The target is nicotinamide-nucleotide adenylyltransferase from a Thermoplasmata archaeon.

Target sequence: MARGLYVGRFQPFHRGHLETIRAIRADEAREELIVGVGSAQDSFQWNNPFTAGERIEMIGRALDEARIGGCMLVPIIDIHRHAEWVAYLEGLLPVFDRIYTNNPLTRLLFEQSGYTVTDTPLVERDRLEGTRLRSRIAEGQDISGELPPAVVRYLDQLNAPARLALLRAERNAPPESDRP

Starting binder sequence: MTLVEELAEFLADFPGVRLIDLRPPKSVHVALPGRIYVQYLKGKVRLLGFRAENDPYAREVLERAQRFVDENR

Here is the predicted structure of the unmutated complex.
Amino acid sequence: MARGLYVGRFQPFHRGHLETIRAIRADEAREELIVGVGSAQDSFQWNNPFTAGERIEMIGRALDEARIGGCMLVPIIDIHRHAEWVAYLEGLLPVFDRIYTNNPLTRLLFEQSGYTVTDTPLVERDRLEGTRLRSRIAEGQDISGELPPAVVRYLDQLNAPARLALLRAERNAPPESDRP
Amino acid sequence: MTLVEELAEFLADFPGVRLIDLRPPKSVHVALPGRIYVQYLKGKVRLLGFRAENDPYAREVLERAQRFVDENR
């Protein structure tokens, strides 16, 4: 049986992402799901503060805690060429025939290539929006209601509040040509 | 048989290994215990998944798979 594909940046991995995976796995119990960690090349930026490896760790810990199996975690580097993106994924990943996304461009690209595309649940979009979550983490706010417990603990190990506070401050600094 | 079909059979003898996807002559993917996968693609074998680089069994399977590929090109 062919697999589904669910791509996200997961910056960070939150409860909405987990519940989306749970819903997919419950509906497709015999089918494995490829969880694509997008923009894998981006890290230590305000909009992408965590490395692909750190995001894979968040997801793996959260799935283990939730006892959700059958998920293949794969980093996906952006190629920035929309017309070639579907073919790129076809060459990179095991065979898949179903895409789970709420992104209209992703839907368009995959439908044009003949794939079945399924909308993902809209789980508390305002509360779980990535920019909002990252701001709250940077401020040291309690985010235990928004993230899986395993992700909260992992973010504490990373000292994520300090990292995000620094990255937010740096995005507002004037550009400097002599910075490393 | 193609190299990837032979590799899939070779890997099937490893404890806990499960075939995920086989596309001769291009690729094969197998699952290992945990969330770890071995991929053959474009002449290379690599590990994918959760904590794959730190798993001694996964590293052994990778080395054995790459050696098989090198010896059977």

Every structure and binding outcome here is a prediction from a modelled interface, not a measurement.

Q: What does the binder mutation R46Y, in the third strand, do?

A: Predicted affinity is much lower than for the parent, here the starting design. Arg46 only grazes target Leu92, yet the tyrosine mutant cannot be placed reliably on the target. So slight a contact does not explain the loss.

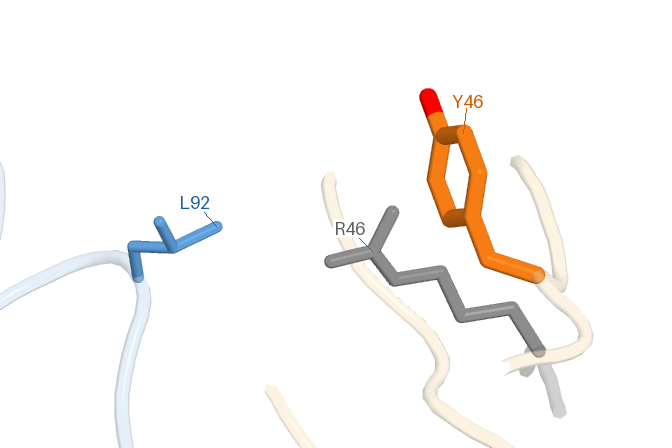
R46Y near target Leu92, with the old side chain in gray, the new one in orange and the target residue in blue. Each close-up shows one of several predicted models, with close polar atoms joined by dashes; the text follows the consensus of the predictions, so the two can differ.

Q: How does the loop mutation D21I fare?

A: It is expected to hurt badly. The parent's Asp21 forms a salt bridge with target Arg3, rests against Pro94 and Val95, and hydrogen-bonds to the Val95 backbone. The mutant has no dependable bound structure, perhaps because a hydrophobic side chain is poorly suited to this partly polar spot.

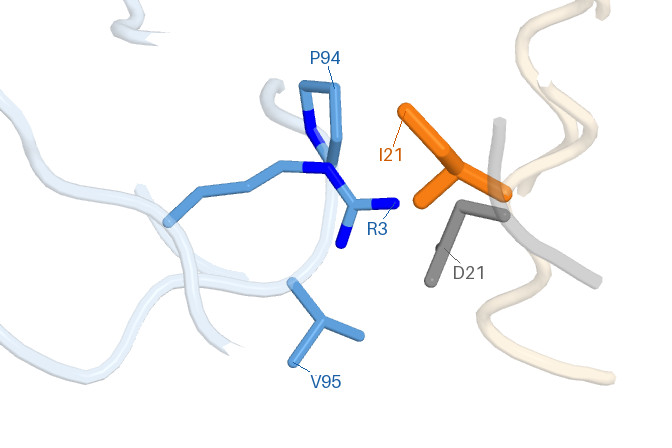
D21I beside target Arg3, Pro94 and Val95.

Q: What happens with R23K, R35K, Y37E and F50M together?

A: The modelled interface deteriorates sharply. In the parent, Arg23 hydrogen-bonds to the target backbone at Glu90 and Leu93, Arg35 pairs with target Asp64, Tyr37 lies against target Met72, and Phe50 covers target Ile56, Glu57 and Gly60. Lysine keeps arginine's charge with less hydrogen-bonding capacity, and both aromatic rings disappear. Any of these changes could account for the mutant's uncertain placement.

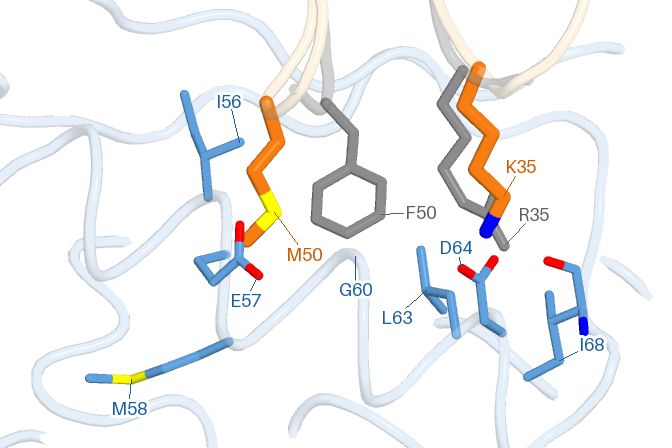
F50M and R35K, laid onto the parent's pose, near target Ile56, Glu57, Gly60 and Asp64.

Q: And R46L combined with F50K?

A: This pair is predicted to weaken binding greatly, leaving no clear binding mode. Lysine puts a flexible, charged chain where the binder's Phe50 lay against a target helix. That is a plausible cost, but Arg46 is also replaced, so the blame cannot be assigned.

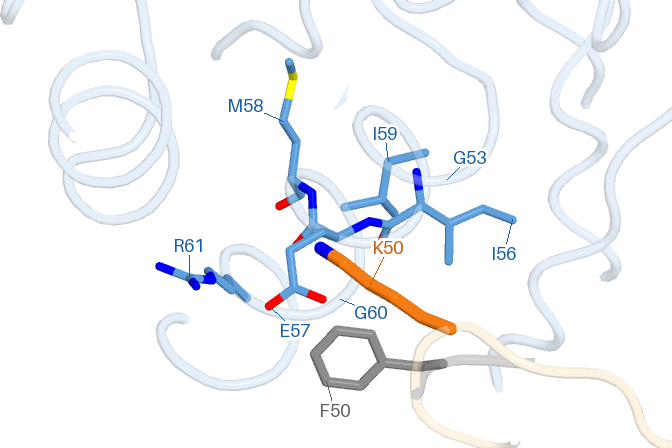
F50K, overlaid on the parent's pose, with target Ile56, Glu57, Gly60 and Arg61.

Q: What comes of R35E, L41E, F50T and R51L?

A: Predicted affinity is far lower, and the mutant's position on the target is unresolved. The parent's Arg35 and Arg51 form salt bridges with target Asp64 and Glu57, respectively. Removing both arginines while adding glutamates may repel this acidic helix. The binder also gives up its Phe50 ring and the faint touch of its Leu41 on target Gly91 and Leu92.

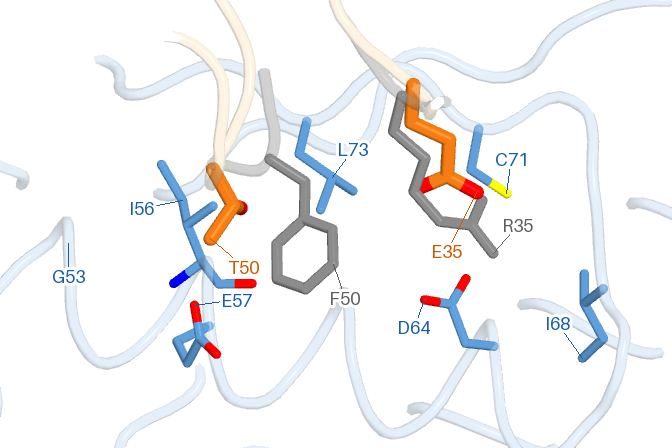
R35E and F50T, set on the parent's pose, among target Ile56, Glu57, Asp64 and Ile68.

Q: What does R35M do alone?

A: It is expected to hurt a great deal. From its loop, the binder's Arg35 leans on target Leu63, pairs with Asp64 and hydrogen-bonds to the Ile68 backbone. Methionine is long but can reproduce neither polar interaction. No convincing complex emerges, suggesting that the charged tip matters.

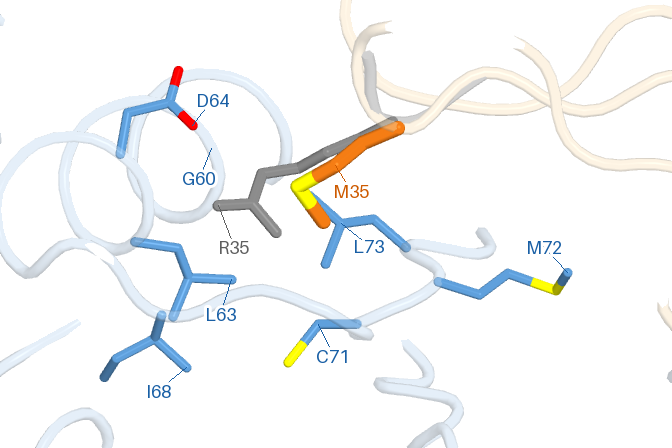
R35M, laid onto the parent's pose, with target Leu63, Asp64 and Ile68.

Q: How do the neighbouring mutations I20F and D21E fare?

A: Together they are predicted to weaken binding substantially. The parent's Ile20 makes a backbone hydrogen bond to target Arg3, which is also the partner of binder Asp21. Both side chains grow, which might disturb the loop, but the mutant's pose is too uncertain to show this or to separate their effects.

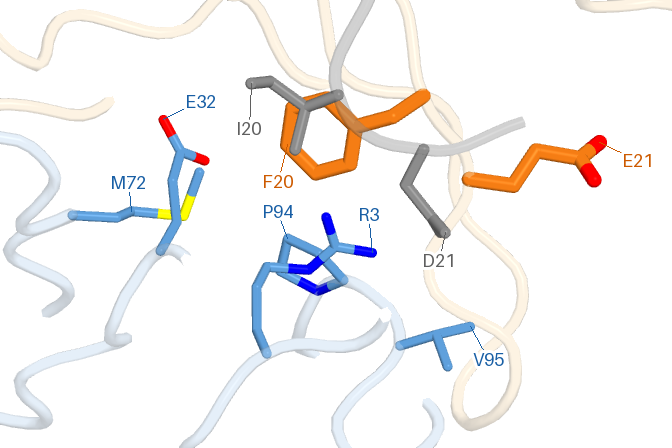
I20F and D21E, overlaid on the parent's pose, near target Arg3, Glu32, Pro94 and Val95.

Q: What about L41N with R46D?

A: Predicted affinity is lower, and no reliable pose is found. These residues lie on the binder's second and third strands, and in the parent both merely brush target Leu92. Lost hydrophobicity or reversed charge could matter, though the contacts offer little explanation.

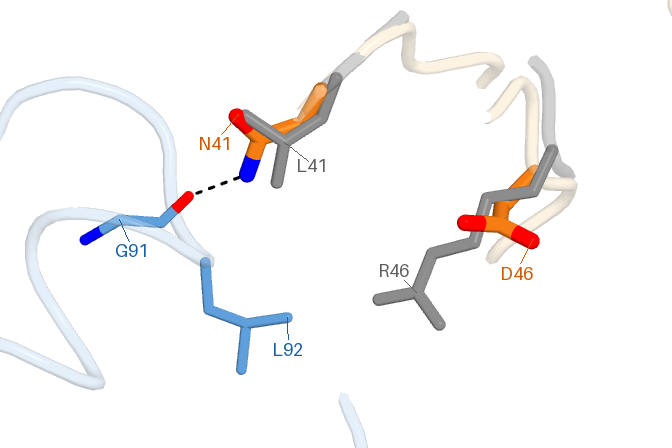
L41N and R46D near target Gly91 and Leu92.

Q: What is the effect of R18H?

A: The modelled interface deteriorates severely, with no well-defined complex remaining. The binder's loop residue Arg18 forms a salt bridge with target Glu32. Histidine is shorter and mostly uncharged, so it probably cannot sustain that pairing.

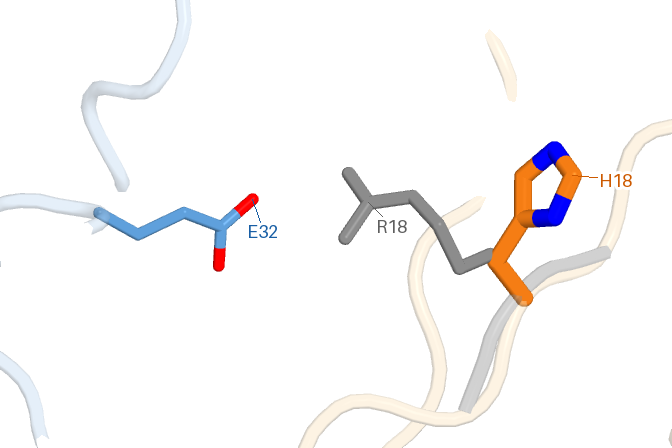
R18H, set on the parent's pose, beside target Glu32.

Q: How does D21M compare with the parent?

A: Its predicted affinity is much lower, and its placement is uncertain. Methionine is more flexible than the isoleucine tried here, but likewise offers no carboxylate near target Arg3 and the Val95 backbone. The shared result points to lost polarity more than to shape.

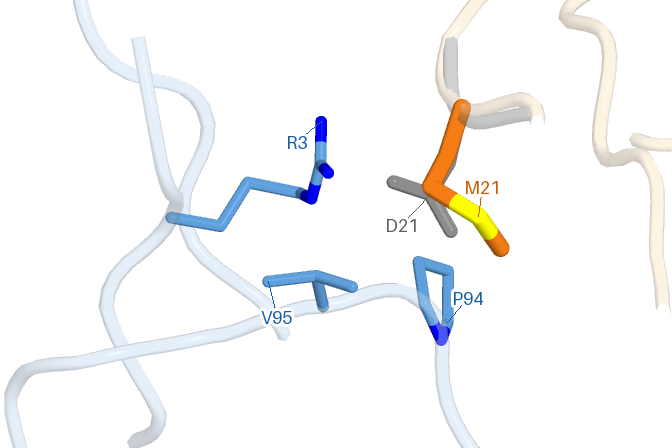
D21M, laid onto the parent's pose, with target Arg3, Pro94 and Val95.

Q: What follows from I20Y, L22T, H29L and N54R?

A: The set is expected to hurt considerably and yields no trustworthy bound structure. In the parent, Ile20 makes its backbone bond to target Arg3 and His29 rests on target Pro94, while binder Leu22 and Asn54 have no lasting contact. Losing the flat histidine ring may contribute, but this mutant does not isolate it.

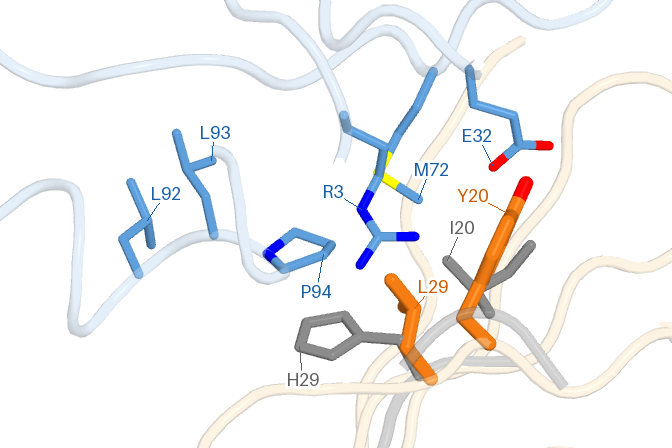
I20Y and H29L, overlaid on the parent's pose, near target Arg3, Glu32, Met72 and Pro94.

Q: And R18F, I20F, R23L and Y37A?

A: These mutations are predicted to weaken binding markedly. Hydrophobic residues cannot replace binder Arg18's salt bridge to target Glu32 or binder Arg23's bonds to the target backbone, and alanine removes the ring that met target Met72. The mutant cannot be positioned with confidence, and several losses may contribute.

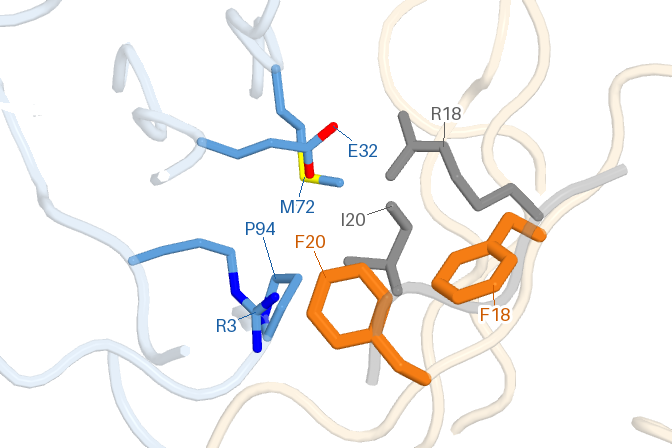
I20F and R18F, set on the parent's pose, with target Arg3, Glu32, Met72 and Pro94.

Q: What does H29F, in the first strand, do?

A: The modelled interface improves, and this mutant becomes the parent. Where His29 touched target Pro94, Phe29 reaches both Pro94 and Met72, and a larger, nonpolar ring probably suits these hydrophobic neighbours. Binder Ile20, Leu41 and Leu48 also settle against target Met72, Leu92 and Pro75, respectively. The salt bridge from binder Asp21 to target Arg3 disappears, so that bond appears dispensable.

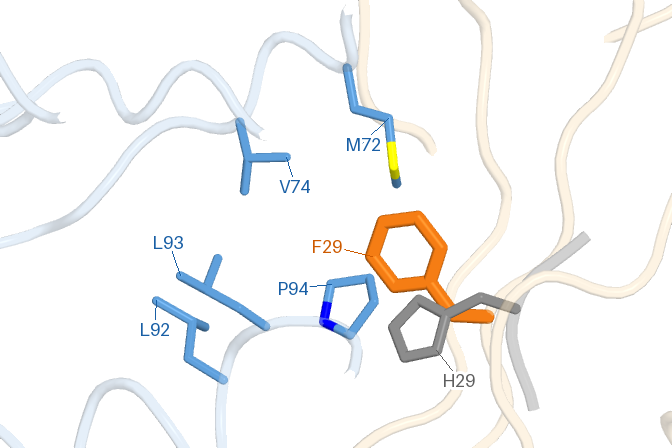
H29F among target Met72, Val74, Leu92 and Pro94.

Q: How does this parent respond to R35L, L41G, R46G and F50R?

A: Predicted affinity is far lower, with no settled pose. The binder loses the Arg35 charge that paired with target Asp64, the Leu41 side chain on target Leu92, and the Phe50 ring on target Glu57, Gly60 and Arg61. Two new glycines may also loosen its strands. These effects cannot be untangled.

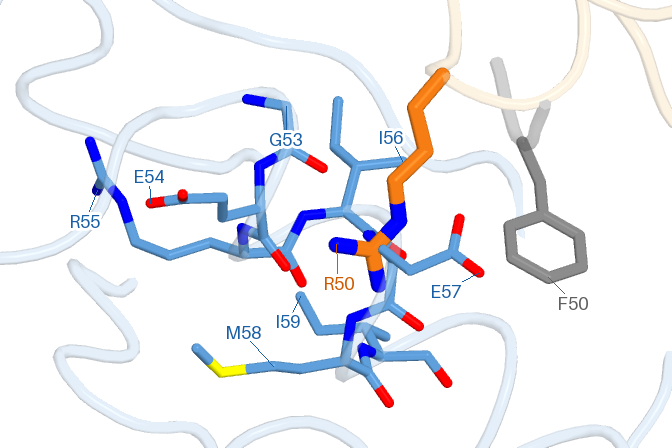
F50R, laid onto the parent's pose, near target Ile56 and Glu57.

Q: What happens with the loop mutations P24N and N54R?

A: They are predicted to strengthen binding greatly, and both are carried forward. Neither original residue had a lasting target contact. Now Asn24 nestles against target Gly91 and hydrogen-bonds to its backbone, while Arg54 only skims target Glu57.

Nearby, binder Asp21 regains its salt bridge to target Arg3 and adds a backbone-to-backbone bond with Val95, though it leaves Pro94. Binder Arg23 comes to rest on target Glu90, while binder Ile20 loses its bond to target Arg3 and its contact with Met72. Removing a rigid proline may let the loop refit, but neither mutation is tested alone.

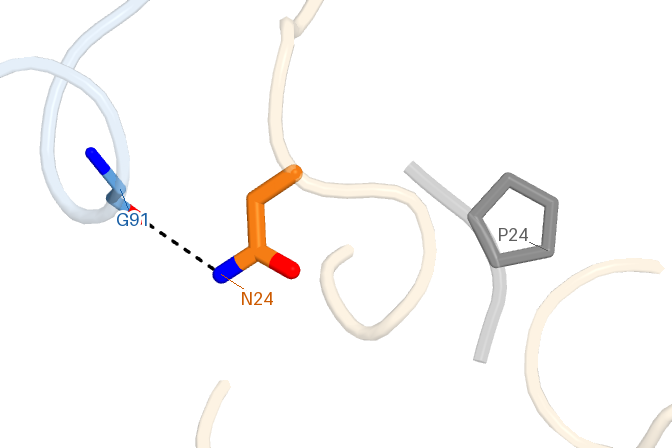
P24N beside target Gly91, with the old binder laid onto the new pose.

Q: What comes of A12K, I20Y, D21E and L41F?

A: Predicted affinity is higher, making this mutant the parent. Binder Ile20 touched only target Pro94, whereas Tyr20 also lies against Arg3, Glu32 and Met72 and hydrogen-bonds to Glu32. Binder Phe41 turns leucine's glancing contact into packing against target Tyr88, Gly91 and Leu92. Binder Glu21 keeps the contacts with target Val95 but not the Arg3 salt bridge, and position 12, in the binder's first helix, still has no steady partner.

Elsewhere, binder Arg18 gains a salt bridge to target Glu31, and binder Leu22 and Arg23 meet target Leu93 and Tyr115, respectively. Binder Asn24 loses its hydrogen bond, and binder Phe50 leaves target Arg61. The new rings plausibly fill out the interface, although credit belongs to the whole set. I20Y and D21E both appeared in unfavourable mutants earlier, so a combination's result need not apply to each member.

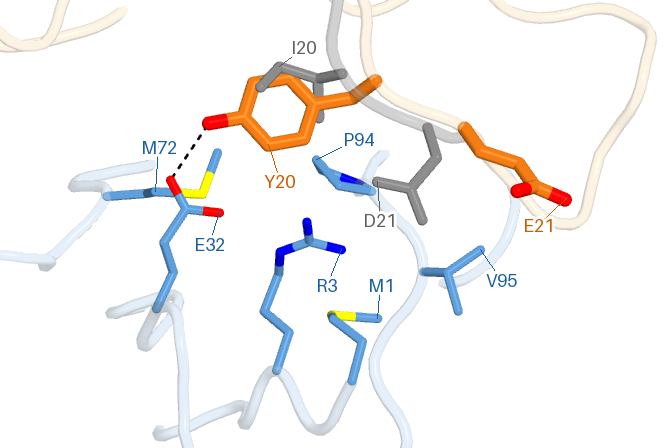
I20Y and D21E with target Arg3, Glu32, Met72, Pro94 and Val95.

Q: What is the effect of F29L?

A: The modelled interface deteriorates sharply, so the parent keeps Phe29. Leucine still touches target Pro94 but no longer reaches Met72. Binder Tyr20 also loses target Met72, binder Arg18 its salt bridge to target Glu31, and binder Glu21 its backbone bond with target Val95. A new salt bridge from binder Arg54 to target Glu57 does not compensate. Hydrophobicity alone seems insufficient here, and the ring's reach probably matters.

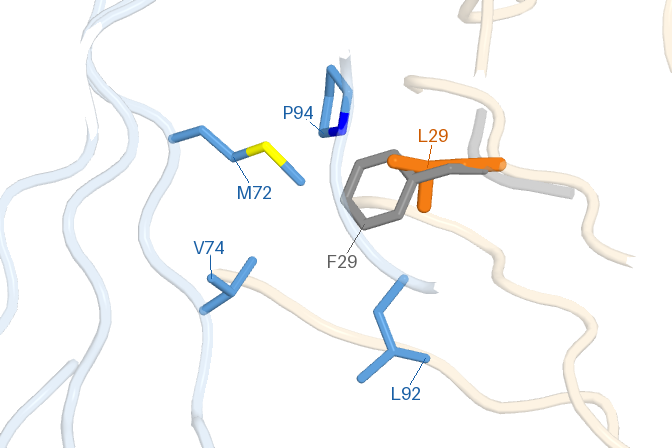
F29L among target Met72, Val74, Leu92 and Pro94.

Q: Which design comes out best overall?

A: The binder carrying A12K, I20Y, D21E, P24N, H29F, L41F and N54R. Its predicted affinity is much higher than the starting design's, and its interface is modelled with confidence.

Final binder sequence: MTLVEELAEFLKDFPGVRLYELRNPKSVFVALPGRIYVQYFKGKVRLLGFRAERDPYAREVLERAQRFVDENR

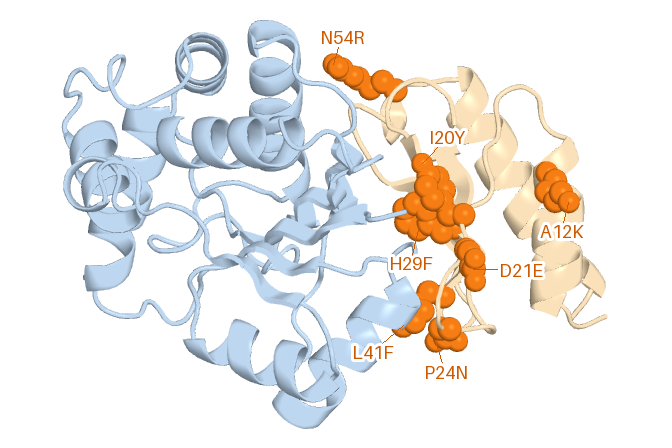
The whole final complex, with the target in pale blue, the binder in pale orange and the side chains that differ from the start as orange spheres.

Q: What does this target want from a binder?

A: The predictions favor aromatic rings over target Met72 and Pro94. The clearest case is binder Phe29, which outperforms both histidine and leucine in single mutants. Binder Tyr20 and Tyr37 share that patch, Phe41 covers the target around Leu92, and Phe50 lies on the target helix at Ile56 to Gly60, though these positions are tested only in combinations.

Around this packing, the predictions favor arginine at binder position 18, facing target Glu31 and Glu32, and at 35, facing target Asp64. They also favor an acidic residue at 21 and keeping Arg46, whose role remains unexplained. In the final model, binder Arg51 pairs with target Glu57, while binder Glu21, Arg23, Ser27 and Gln39 hydrogen-bond to the target backbone between Gly91 and Phe96. Asn24 and Arg54 are expected to help as a pair.

The changes to avoid, on these predictions, are replacing the binder's arginines at 18, 35 or 46, making position 21 hydrophobic, and giving up the ring at 29 or, less certainly, those at 37 and 50.